Antibody mutations at the surface of a possible pirin family protein

The target, a possible pirin family protein from Flavobacteriaceae or one domain of it: MVTSIDEVHDESLKIHQDAVISRIDLDKDNTFSYNLKSENHGVYVMTISGEVIINNSLLNSRDAIGVSETNTFEIHSKEDTSLLFIEVPMLF

The starting antibody Fv: VH: QVQLQESGPGLVKPSETLSVTCTVSGGSISNIFYSWGWIRQPPGKGLEWIGSIHILGLTDYNPSLKSRVTISVDTSKNQFSLKLSSVTAADTAVYYCARIGGPPPGKGFTIFRRGMAHWGQGTLVTVSS VL: DIQMTQSPSTLSASVGDSVTITCRASQSISDRLAWYQQKPGKAPKLLIYKASTLQSGVPSRFSGSGSGTEFTLTISSLQPDDFATYYCQQEYSPPGTFGQGTKLEIK

Folding the sequences together gives this model.
């Protein structure tokens, strides 16, 4: 499932870029390593429910973090957590 | 710049459904970096959060209102709407729409803000018995 | 629901004074606290988010502090434009509850 940052449709997703949409469920007290597909990408990470730590920052339900200029980062779940990822090229 | 404008009926009879629409201009309601919220303020009283919606369909409603409230999005008109059913005089208030959050302000690891920096001007809805 | 209690409910002060408004949460909300200013007939204006981060365009005489359950808004060197009602809001979990407000009046 792929969408652009500026456009989302219920019936379909428009593919304007190489965007990747992922959803991950983590049990409490787990560590997940996310690997970006390119160092020139950014990823939007939203906590749909639960609680995680990313880069020493606490994210609880409906918090979001933008991640760029890295190839990988860790996500540490503090509770049973559901996350949404939207990875896109960082365009200029 | 993004602008939000509420429109609604002004007067609603008790037991009927209150409906207010927020028209967004200078920005897209489909932008995934934002959520869209409704807040109300009874005359002379404080602010009460009603609920919010994200374009991916994630909704949060105030539990005290949840059984009566629906928030929806119309992407073709760049609008989002509030419906509150079975109203009473207690639902008389100024109704505000607001944009919640925003894109990351920088690169690296950047927490999105959750504050409401953009509000409509408000519209008074009176429930008259 | 997380209850937010502001104190005082009304505060009288003069131009040039410094004032502090307190907001207490019924449970820990980390740093997820915003402050708003509202003038009669107008929508609220965001002043501070994440407890201490100043919103763009807000004068530096406004500052916020705190974490967990106790938070403060400080306005130094009050200006005539600062006489308004102030609300805190928790952004930790829905519903995003507001405090009851603090009216700052000219003495």
């Amino acid at each position: 499932m792929v969408t652009s940052i500026d456009e989302v449709h219920d019936e379909s997703l428009k593919i304007h870029q190489d965007a990747v949409i992922s959803r991950i469920d983590l049990d409490k007290d787990n560590t997940f390593s996310y690997n970006l597909k390119s160092e020139n990408h950014g990823v939007y990470v939203m906590t749909i429910s639960g609680e995680v730590i990313i880069n020493n920052s606490l994210l609880n339900s409906r918090d979001a973090i933008g991640v760029s200029e890295t190839n990988t980062f860790e996500i540490h779940s503090k509770e049973d957590t559901s996350l949404l990822f939207i990875e896109v090229p960082m365009l200029f | 710049q993004v602008q939000l404008q509420e429109s609604g009926p002004g007067l609603v009879k008790p037991s009927e459904t209150l409906s207010v629409t927020c028209t967004v201009s200078g920005g897209s309601i489909s932008n995934i970096f934002y959520s869209w919220g409704w807040i109300r303020q009874p005359p002379g009283k404080g602010l009460e959060w009603i609920g919010s919606i994200h374009i991916l369909g994630l909704t949060d409603y105030n539990p005290s209102l949840k059984s009566r409230v629906t928030i929806s999005v119309d992407t073709s008109k760049n609008q989002f709407s509030l419906k509150l059913s079975s109203v009473t005089a207690a639902d008389t208030a100024v109704y505000y729409c607001a944009r919640i959050g925003g894109p990351p302000p920088g690169k690296g690891f950047t927490i999105f803000r959750r504050g409401m920096a953009h509000w409509g001007q408000g519209t008074l809805v009176t429930v008259s018995s | 629901d997380i209850q937010m209690t502001q104190s005082p409910s009304t505060l009288s002060a003069s131009v040039g004074d410094s004032v502090t408004i307190t907001c207490r949460a019924s449970q820990s909300i980390s740093d997820r606290l915003a402050w708003y200013q509202q003038k009669p007939g107008k929508a609220p204006k965001l002043l501070i988010y994440k407890a201490s981060t100043l919103q763009s365009g807000v004068p530096s005489r406004f500052s916020g502090s705190g974490s967990g359950t106790e938070f403060t808004l400080t306005i130094s060197s009050l200006q005539p434009d600062d006489f308004a009602t102030y609300y805190c809001q928790q952004e930790y979990s829905p519903p995003g509850t507001f405090g009851q407000g603090t009216k700052l009046e000219i003495k």

The site lay mostly on the target's strands. Heavy-chain CDR-H3 ran alongside target Ala64 to Ser68, pairing backbone with backbone. CDR-H1 and CDR-H2 reached target Tyr44, Arg62, Leu84 and Ile86, while the light chain met target Leu58, Asn60 and Asp63.

All structures and binding changes were computed, and none was confirmed by measurement. Each step mutated the template, the best design so far. Numbering is sequential along each chain.

Step 1. Following heavy-chain F112L and R114W in CDR-H3, the complex showed severely impaired predicted binding. Leu112 kept the backbone bond to target Ala64 but lost target Ile65. Trp114 gave up arginine's salt bridge to target Asp63 and found no steady partner, and the antibody shifted position. Either mutation could have been responsible.

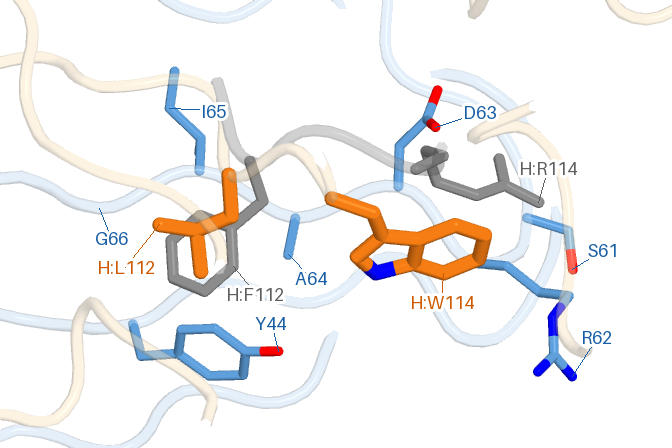
Heavy-chain F112L and R114W near target Tyr44, Asp63 and Ile65, with old side chains gray, new ones orange and target residues blue. The close-ups each come from a single predicted structure, whose polar contacts are dashed; the text follows the consensus of the predictions, so the two can differ.

Step 2. The model said light-chain R32L, in CDR-L1, greatly weakened the interface. Arg32 had formed a salt bridge with target Asp63 and a hydrogen bond to the backbone of target Leu58. Leucine's side chain can do neither, which probably explained why no reliable pose emerged.

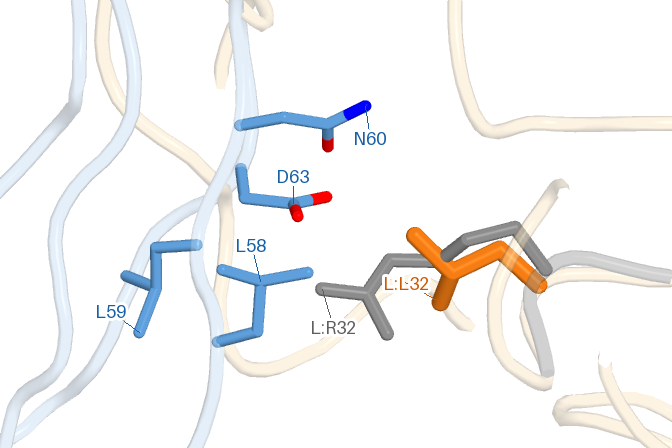
Light-chain R32L, laid onto the template's pose, near target Leu58 and Asp63.

Step 3. Heavy-chain T110D with F112D was a large predicted loss for binding. The original residues had bonded to the backbone of target Gly66 and Ala64, and Phe112 had covered target Tyr44 and Ile65. The variant could not be placed confidently, perhaps because burying carboxylates on this hydrophobic surface was too costly.

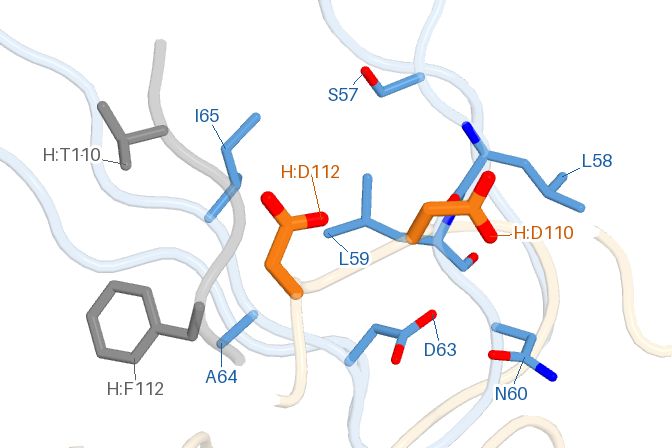
Heavy-chain T110D and F112D, laid onto the template's pose, near target Asp63, Ala64 and Ile65.

Step 4. For the variant with heavy-chain F33G and K107E, predicted affinity was lower than the template's. In CDR-H1, glycine lost nearly all of phenylalanine's contact with target Tyr44. In CDR-H3, a salt bridge to target Glu69 gave way to neighboring negative charges. This step alone could not separate the two effects.

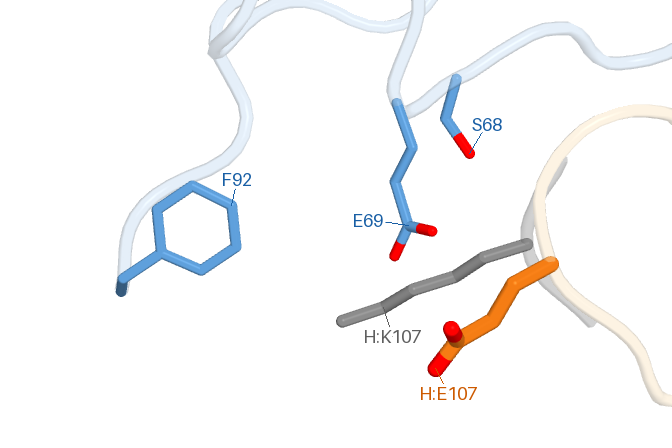
Heavy-chain K107E near target Ser68 and Glu69.

Step 5. The mutant carrying heavy-chain L58V and F109L was expected to bind far less avidly than the template. Leu58, in CDR-H2, had only grazed the target, whereas Phe109 had nestled among target Ile54, Asn55, Ile65, Val67 and Phe73. No dependable pose remained. Underfilling that pocket seemed the likelier cause, although neither mutation was tested alone.

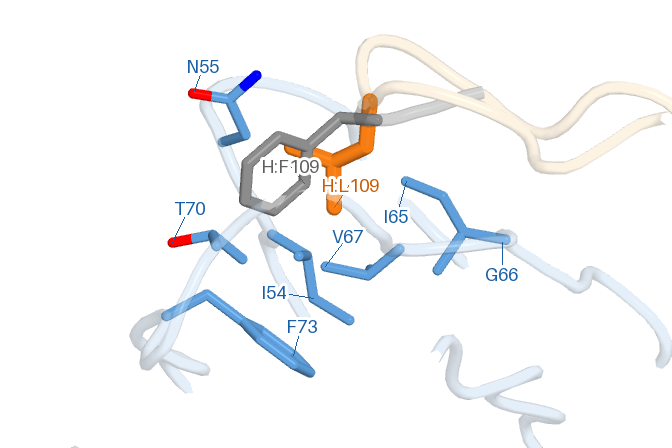
Heavy-chain F109L among target Ile54, Ile65, Val67 and Phe73.

Step 6. When heavy-chain F109W was applied, binding was predicted to weaken. Tryptophan touched the same target residues as phenylalanine, so the contacts offered no explanation. The larger ring may have fitted the pocket less comfortably.

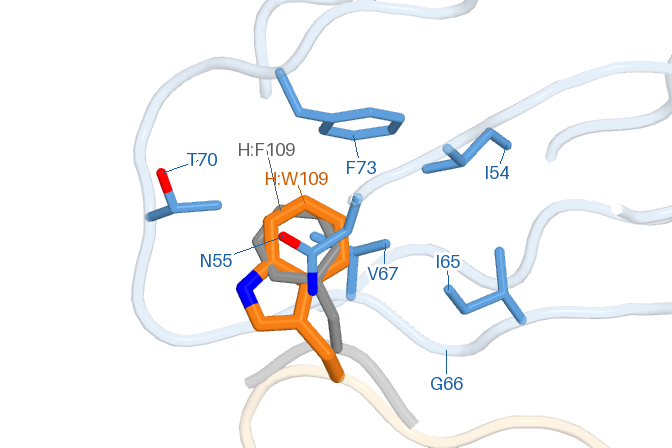
Heavy-chain F109W among target Ile54, Asn55, Val67 and Phe73.

Step 7. Following heavy-chain L56I in CDR-H2, the complex showed improved predicted binding. Isoleucine rested against target Leu84 as leucine had, and heavy-chain Ile32 gained contact with target Ile15. Branching nearer the backbone may have suited this hydrophobic patch better. This variant became the template.

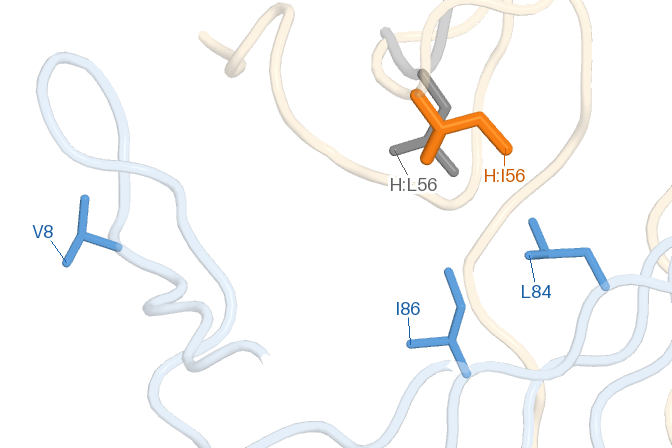
Heavy-chain L56I near target Val8, Leu84 and Ile86.

Step 8. The model said heavy-chain G108N sharply weakened the interface. Gly108, in CDR-H3, had hydrogen-bonded through its backbone to target Ser68. With asparagine there was no credible pose, suggesting that this close approach left little room for a side chain.

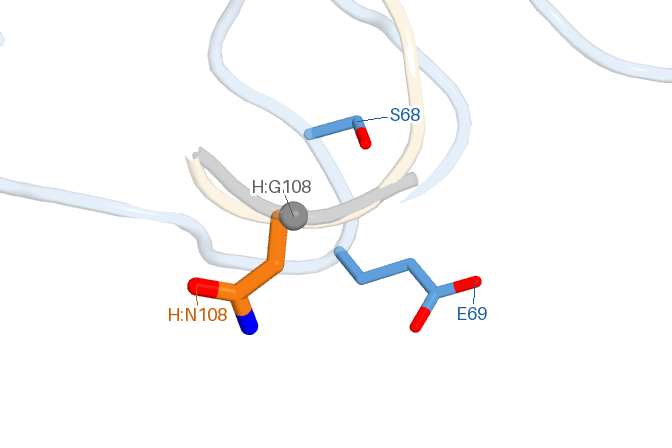
Heavy-chain G108N beside target Ser68 and Glu69.

Step 9. Heavy-chain G108A was a large predicted loss for binding. The bonds to target Ser68 disappeared, as did the neighboring salt bridge from heavy-chain Lys107 to target Glu69. Since even a methyl group disturbed the loop, the position probably needed glycine's small size or its backbone freedom.

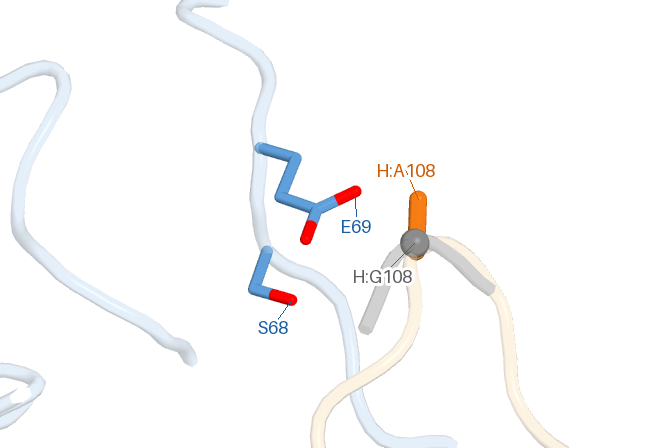
Heavy-chain G108A beside target Ser68 and Glu69.

Step 10. For heavy-chain variant I56D, predicted affinity was far below the template's. Isoleucine had sat against target Leu84, but aspartate only brushed target Arg23, Met46 and Leu84, forming no salt bridge with the arginine. Leucine, isoleucine and aspartate together pointed to a preference for hydrocarbon here.

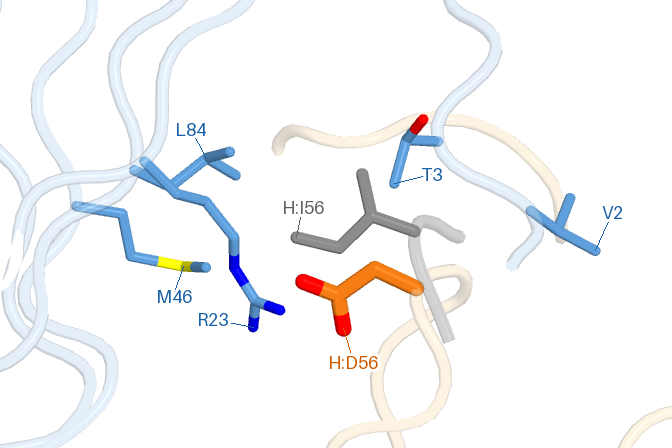
Heavy-chain I56D near target Arg23, Met46 and Leu84.

Step 11. The mutant combining heavy-chain H54L and light-chain R32K was expected to bind much less avidly. The pose moved, with CDR-H2 position 54 trading target Met46 for Tyr44 and heavy-chain Ile56 leaving target Leu84. Lys32 retained its links to target Asn60 and Asp63 but lost the bond to the target Leu58 backbone. Keeping the charge did not protect this pair, though the responsible mutation remained unclear.

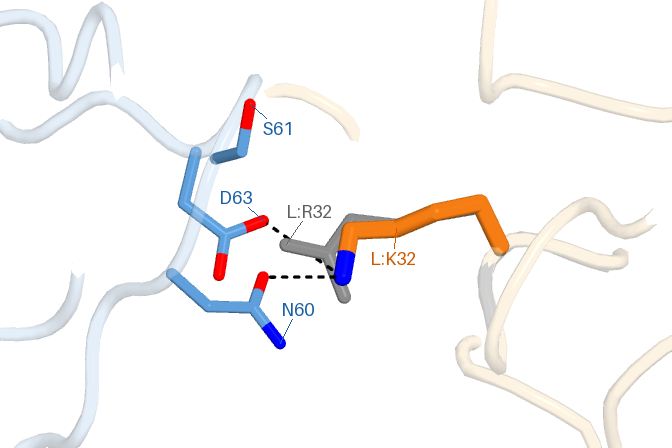
Light-chain R32K near target Asn60 and Asp63, with the old binder laid onto the new pose.

Step 12. When heavy-chain L58F and light-chain Y92K were applied, binding was predicted to weaken drastically. Leu58 had leaned on target Met46, while Tyr92, in CDR-L3, had lain against target Asn60 and hydrogen-bonded to target Glu51. No trustworthy pose was found. Crowding by the new ring, loss of the old one, or both might have been the cause.

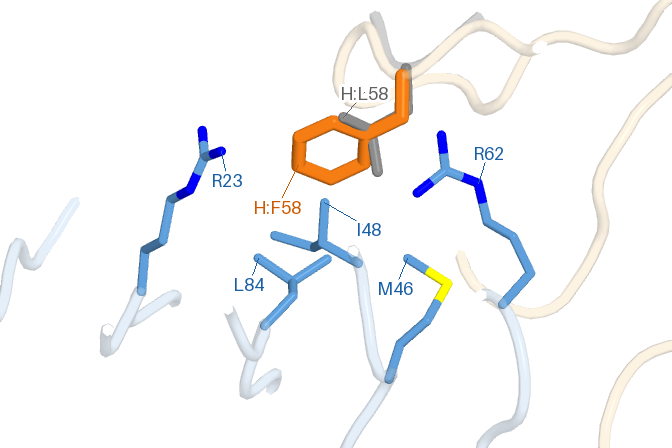
Heavy-chain L58F near target Met46, Ile48 and Arg62.

Step 13. Following heavy-chain H54Y and light-chain E91Y, the complex showed improved predicted binding. Tyr54 kept histidine's contact with target Met46 and also reached target Arg62, the kind of side chain that packs well on an aromatic ring. CDR-L3 position 91 made no steady contact before or after, but an indirect contribution remained possible. Both mutations entered the template.

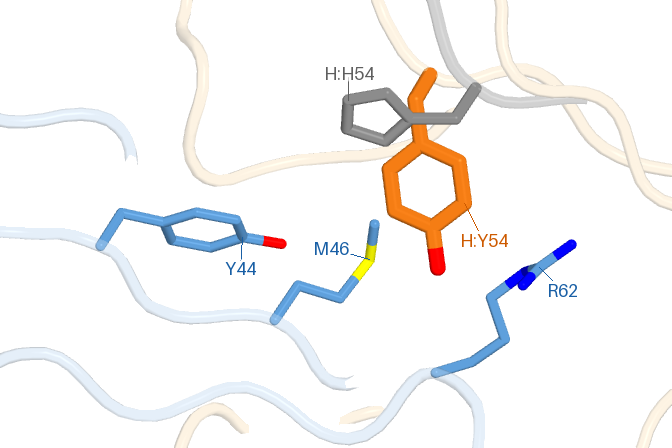
Heavy-chain H54Y near target Tyr44, Met46 and Arg62.

Step 14. The model said heavy-chain F33G left binding essentially intact. Phe33 had rested on target Tyr44 and Phe92, whereas glycine hardly reached Tyr44, so the ring appeared dispensable. That pointed to K107E as the trouble in step 4, although the template had changed since then. Phe33 was retained.

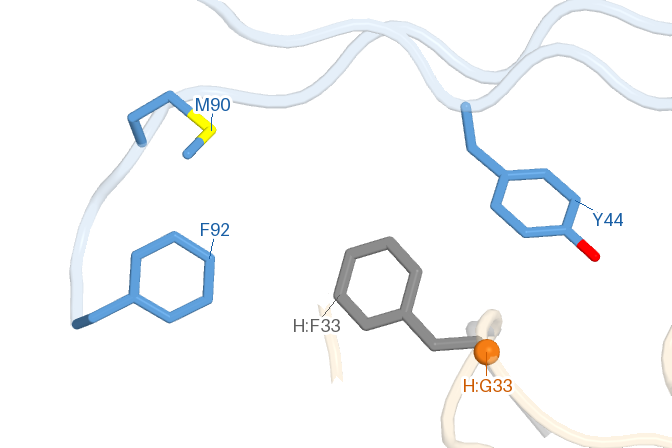
Heavy-chain F33G near target Tyr44, Met90 and Phe92.

Step 15. Heavy-chain T110I with A117D, both in CDR-H3, was a predicted gain for binding. Ile110 kept the backbone bond to target Gly66, and position 117 had no lasting target contact either way. The contacts did not explain the gain. Isoleucine favors extended backbones and might have steadied the pairing, but neither mutation could be credited alone. Both were carried forward.

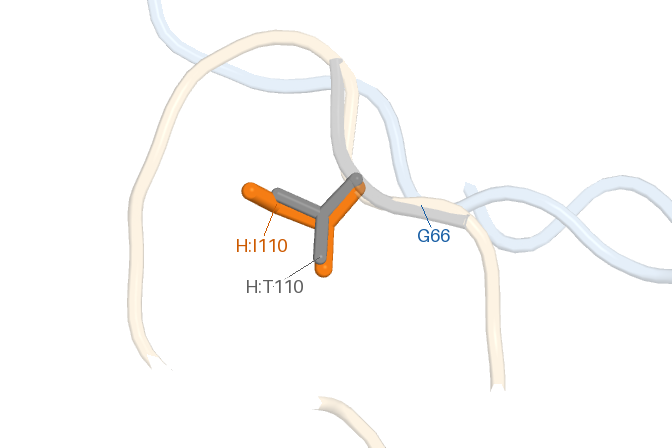
Heavy-chain T110I beside target Gly66.

Step 16. For light-chain variant S30I, predicted affinity was similar to the template's. Serine, in CDR-L1, had made no steady contact, and isoleucine merely skimmed target Leu58, probably burying too little surface to matter. The template stayed unchanged.

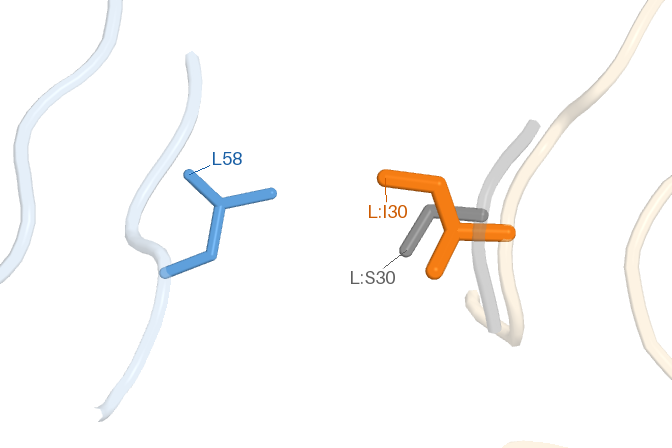
Light-chain S30I near target Leu58.

Step 17. The mutant with heavy-chain T59H and F112M was expected to bind about as well as the template, and was not adopted. CDR-H2 position 59 only grazed target Arg62 before and after. Met112 held on to target Tyr44 and Ala64 but lost Ile65, just as leucine had in step 1. That cast suspicion on R114W for the earlier loss, without proving it.

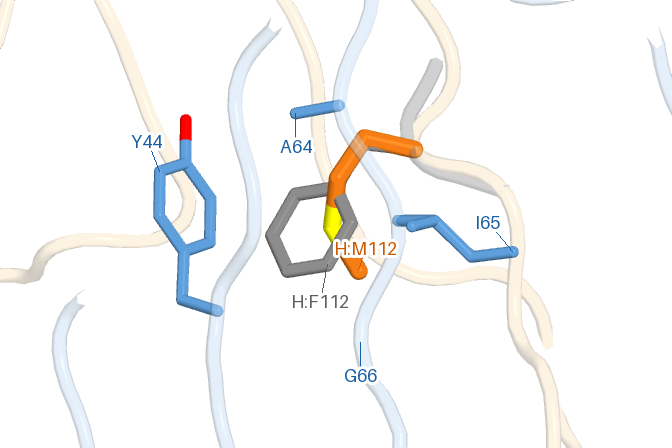
Heavy-chain F112M near target Tyr44, Ala64 and Ile65.

The best design came from step 15 and was predicted to bind far better than the start, with a confidently modelled interface. It carried heavy-chain H54Y, L56I, T110I and A117D, and light-chain E91Y.

Its sequence: VH: QVQLQESGPGLVKPSETLSVTCTVSGGSISNIFYSWGWIRQPPGKGLEWIGSIYIIGLTDYNPSLKSRVTISVDTSKNQFSLKLSSVTAADTAVYYCARIGGPPPGKGFIIFRRGMDHWGQGTLVTVSS VL: DIQMTQSPSTLSASVGDSVTITCRASQSISDRLAWYQQKPGKAPKLLIYKASTLQSGVPSRFSGSGSGTEFTLTISSLQPDDFATYYCQQYYSPPGTFGQGTKLEIK

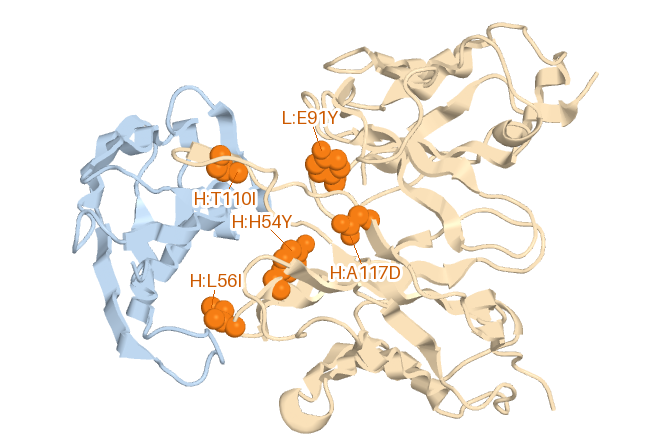
The final complex, with the target pale blue, the binder pale orange and side chains differing from the start as orange spheres.

So what did this target want? The predictions favored a CDR-H3 whose backbone paired with target Ala64, Gly66 and Ser68. That meant glycine at heavy-chain 108, phenylalanine at 109 for the pocket around target Ile54, Val67 and Phe73, and uncharged residues at 110 and 112, with a large hydrophobic side chain at 112. On the neighboring patch, they favored isoleucine at heavy-chain 56 against target Leu84 and, less certainly, tyrosine at 54 against target Arg62.

Around these contacts, the favored designs kept complementary charges: light-chain Arg32 and heavy-chain Arg114 at target Asp63, heavy-chain Lys107 at target Glu69, and the untested heavy-chain Asp60 at target Arg62. They also kept light-chain Tyr92 against target Asn60. The predictions argued against adding a side chain at heavy-chain 108, resizing heavy-chain Phe109, putting aspartate on the hydrophobic patches, or removing the positive charges that faced the target's acidic residues.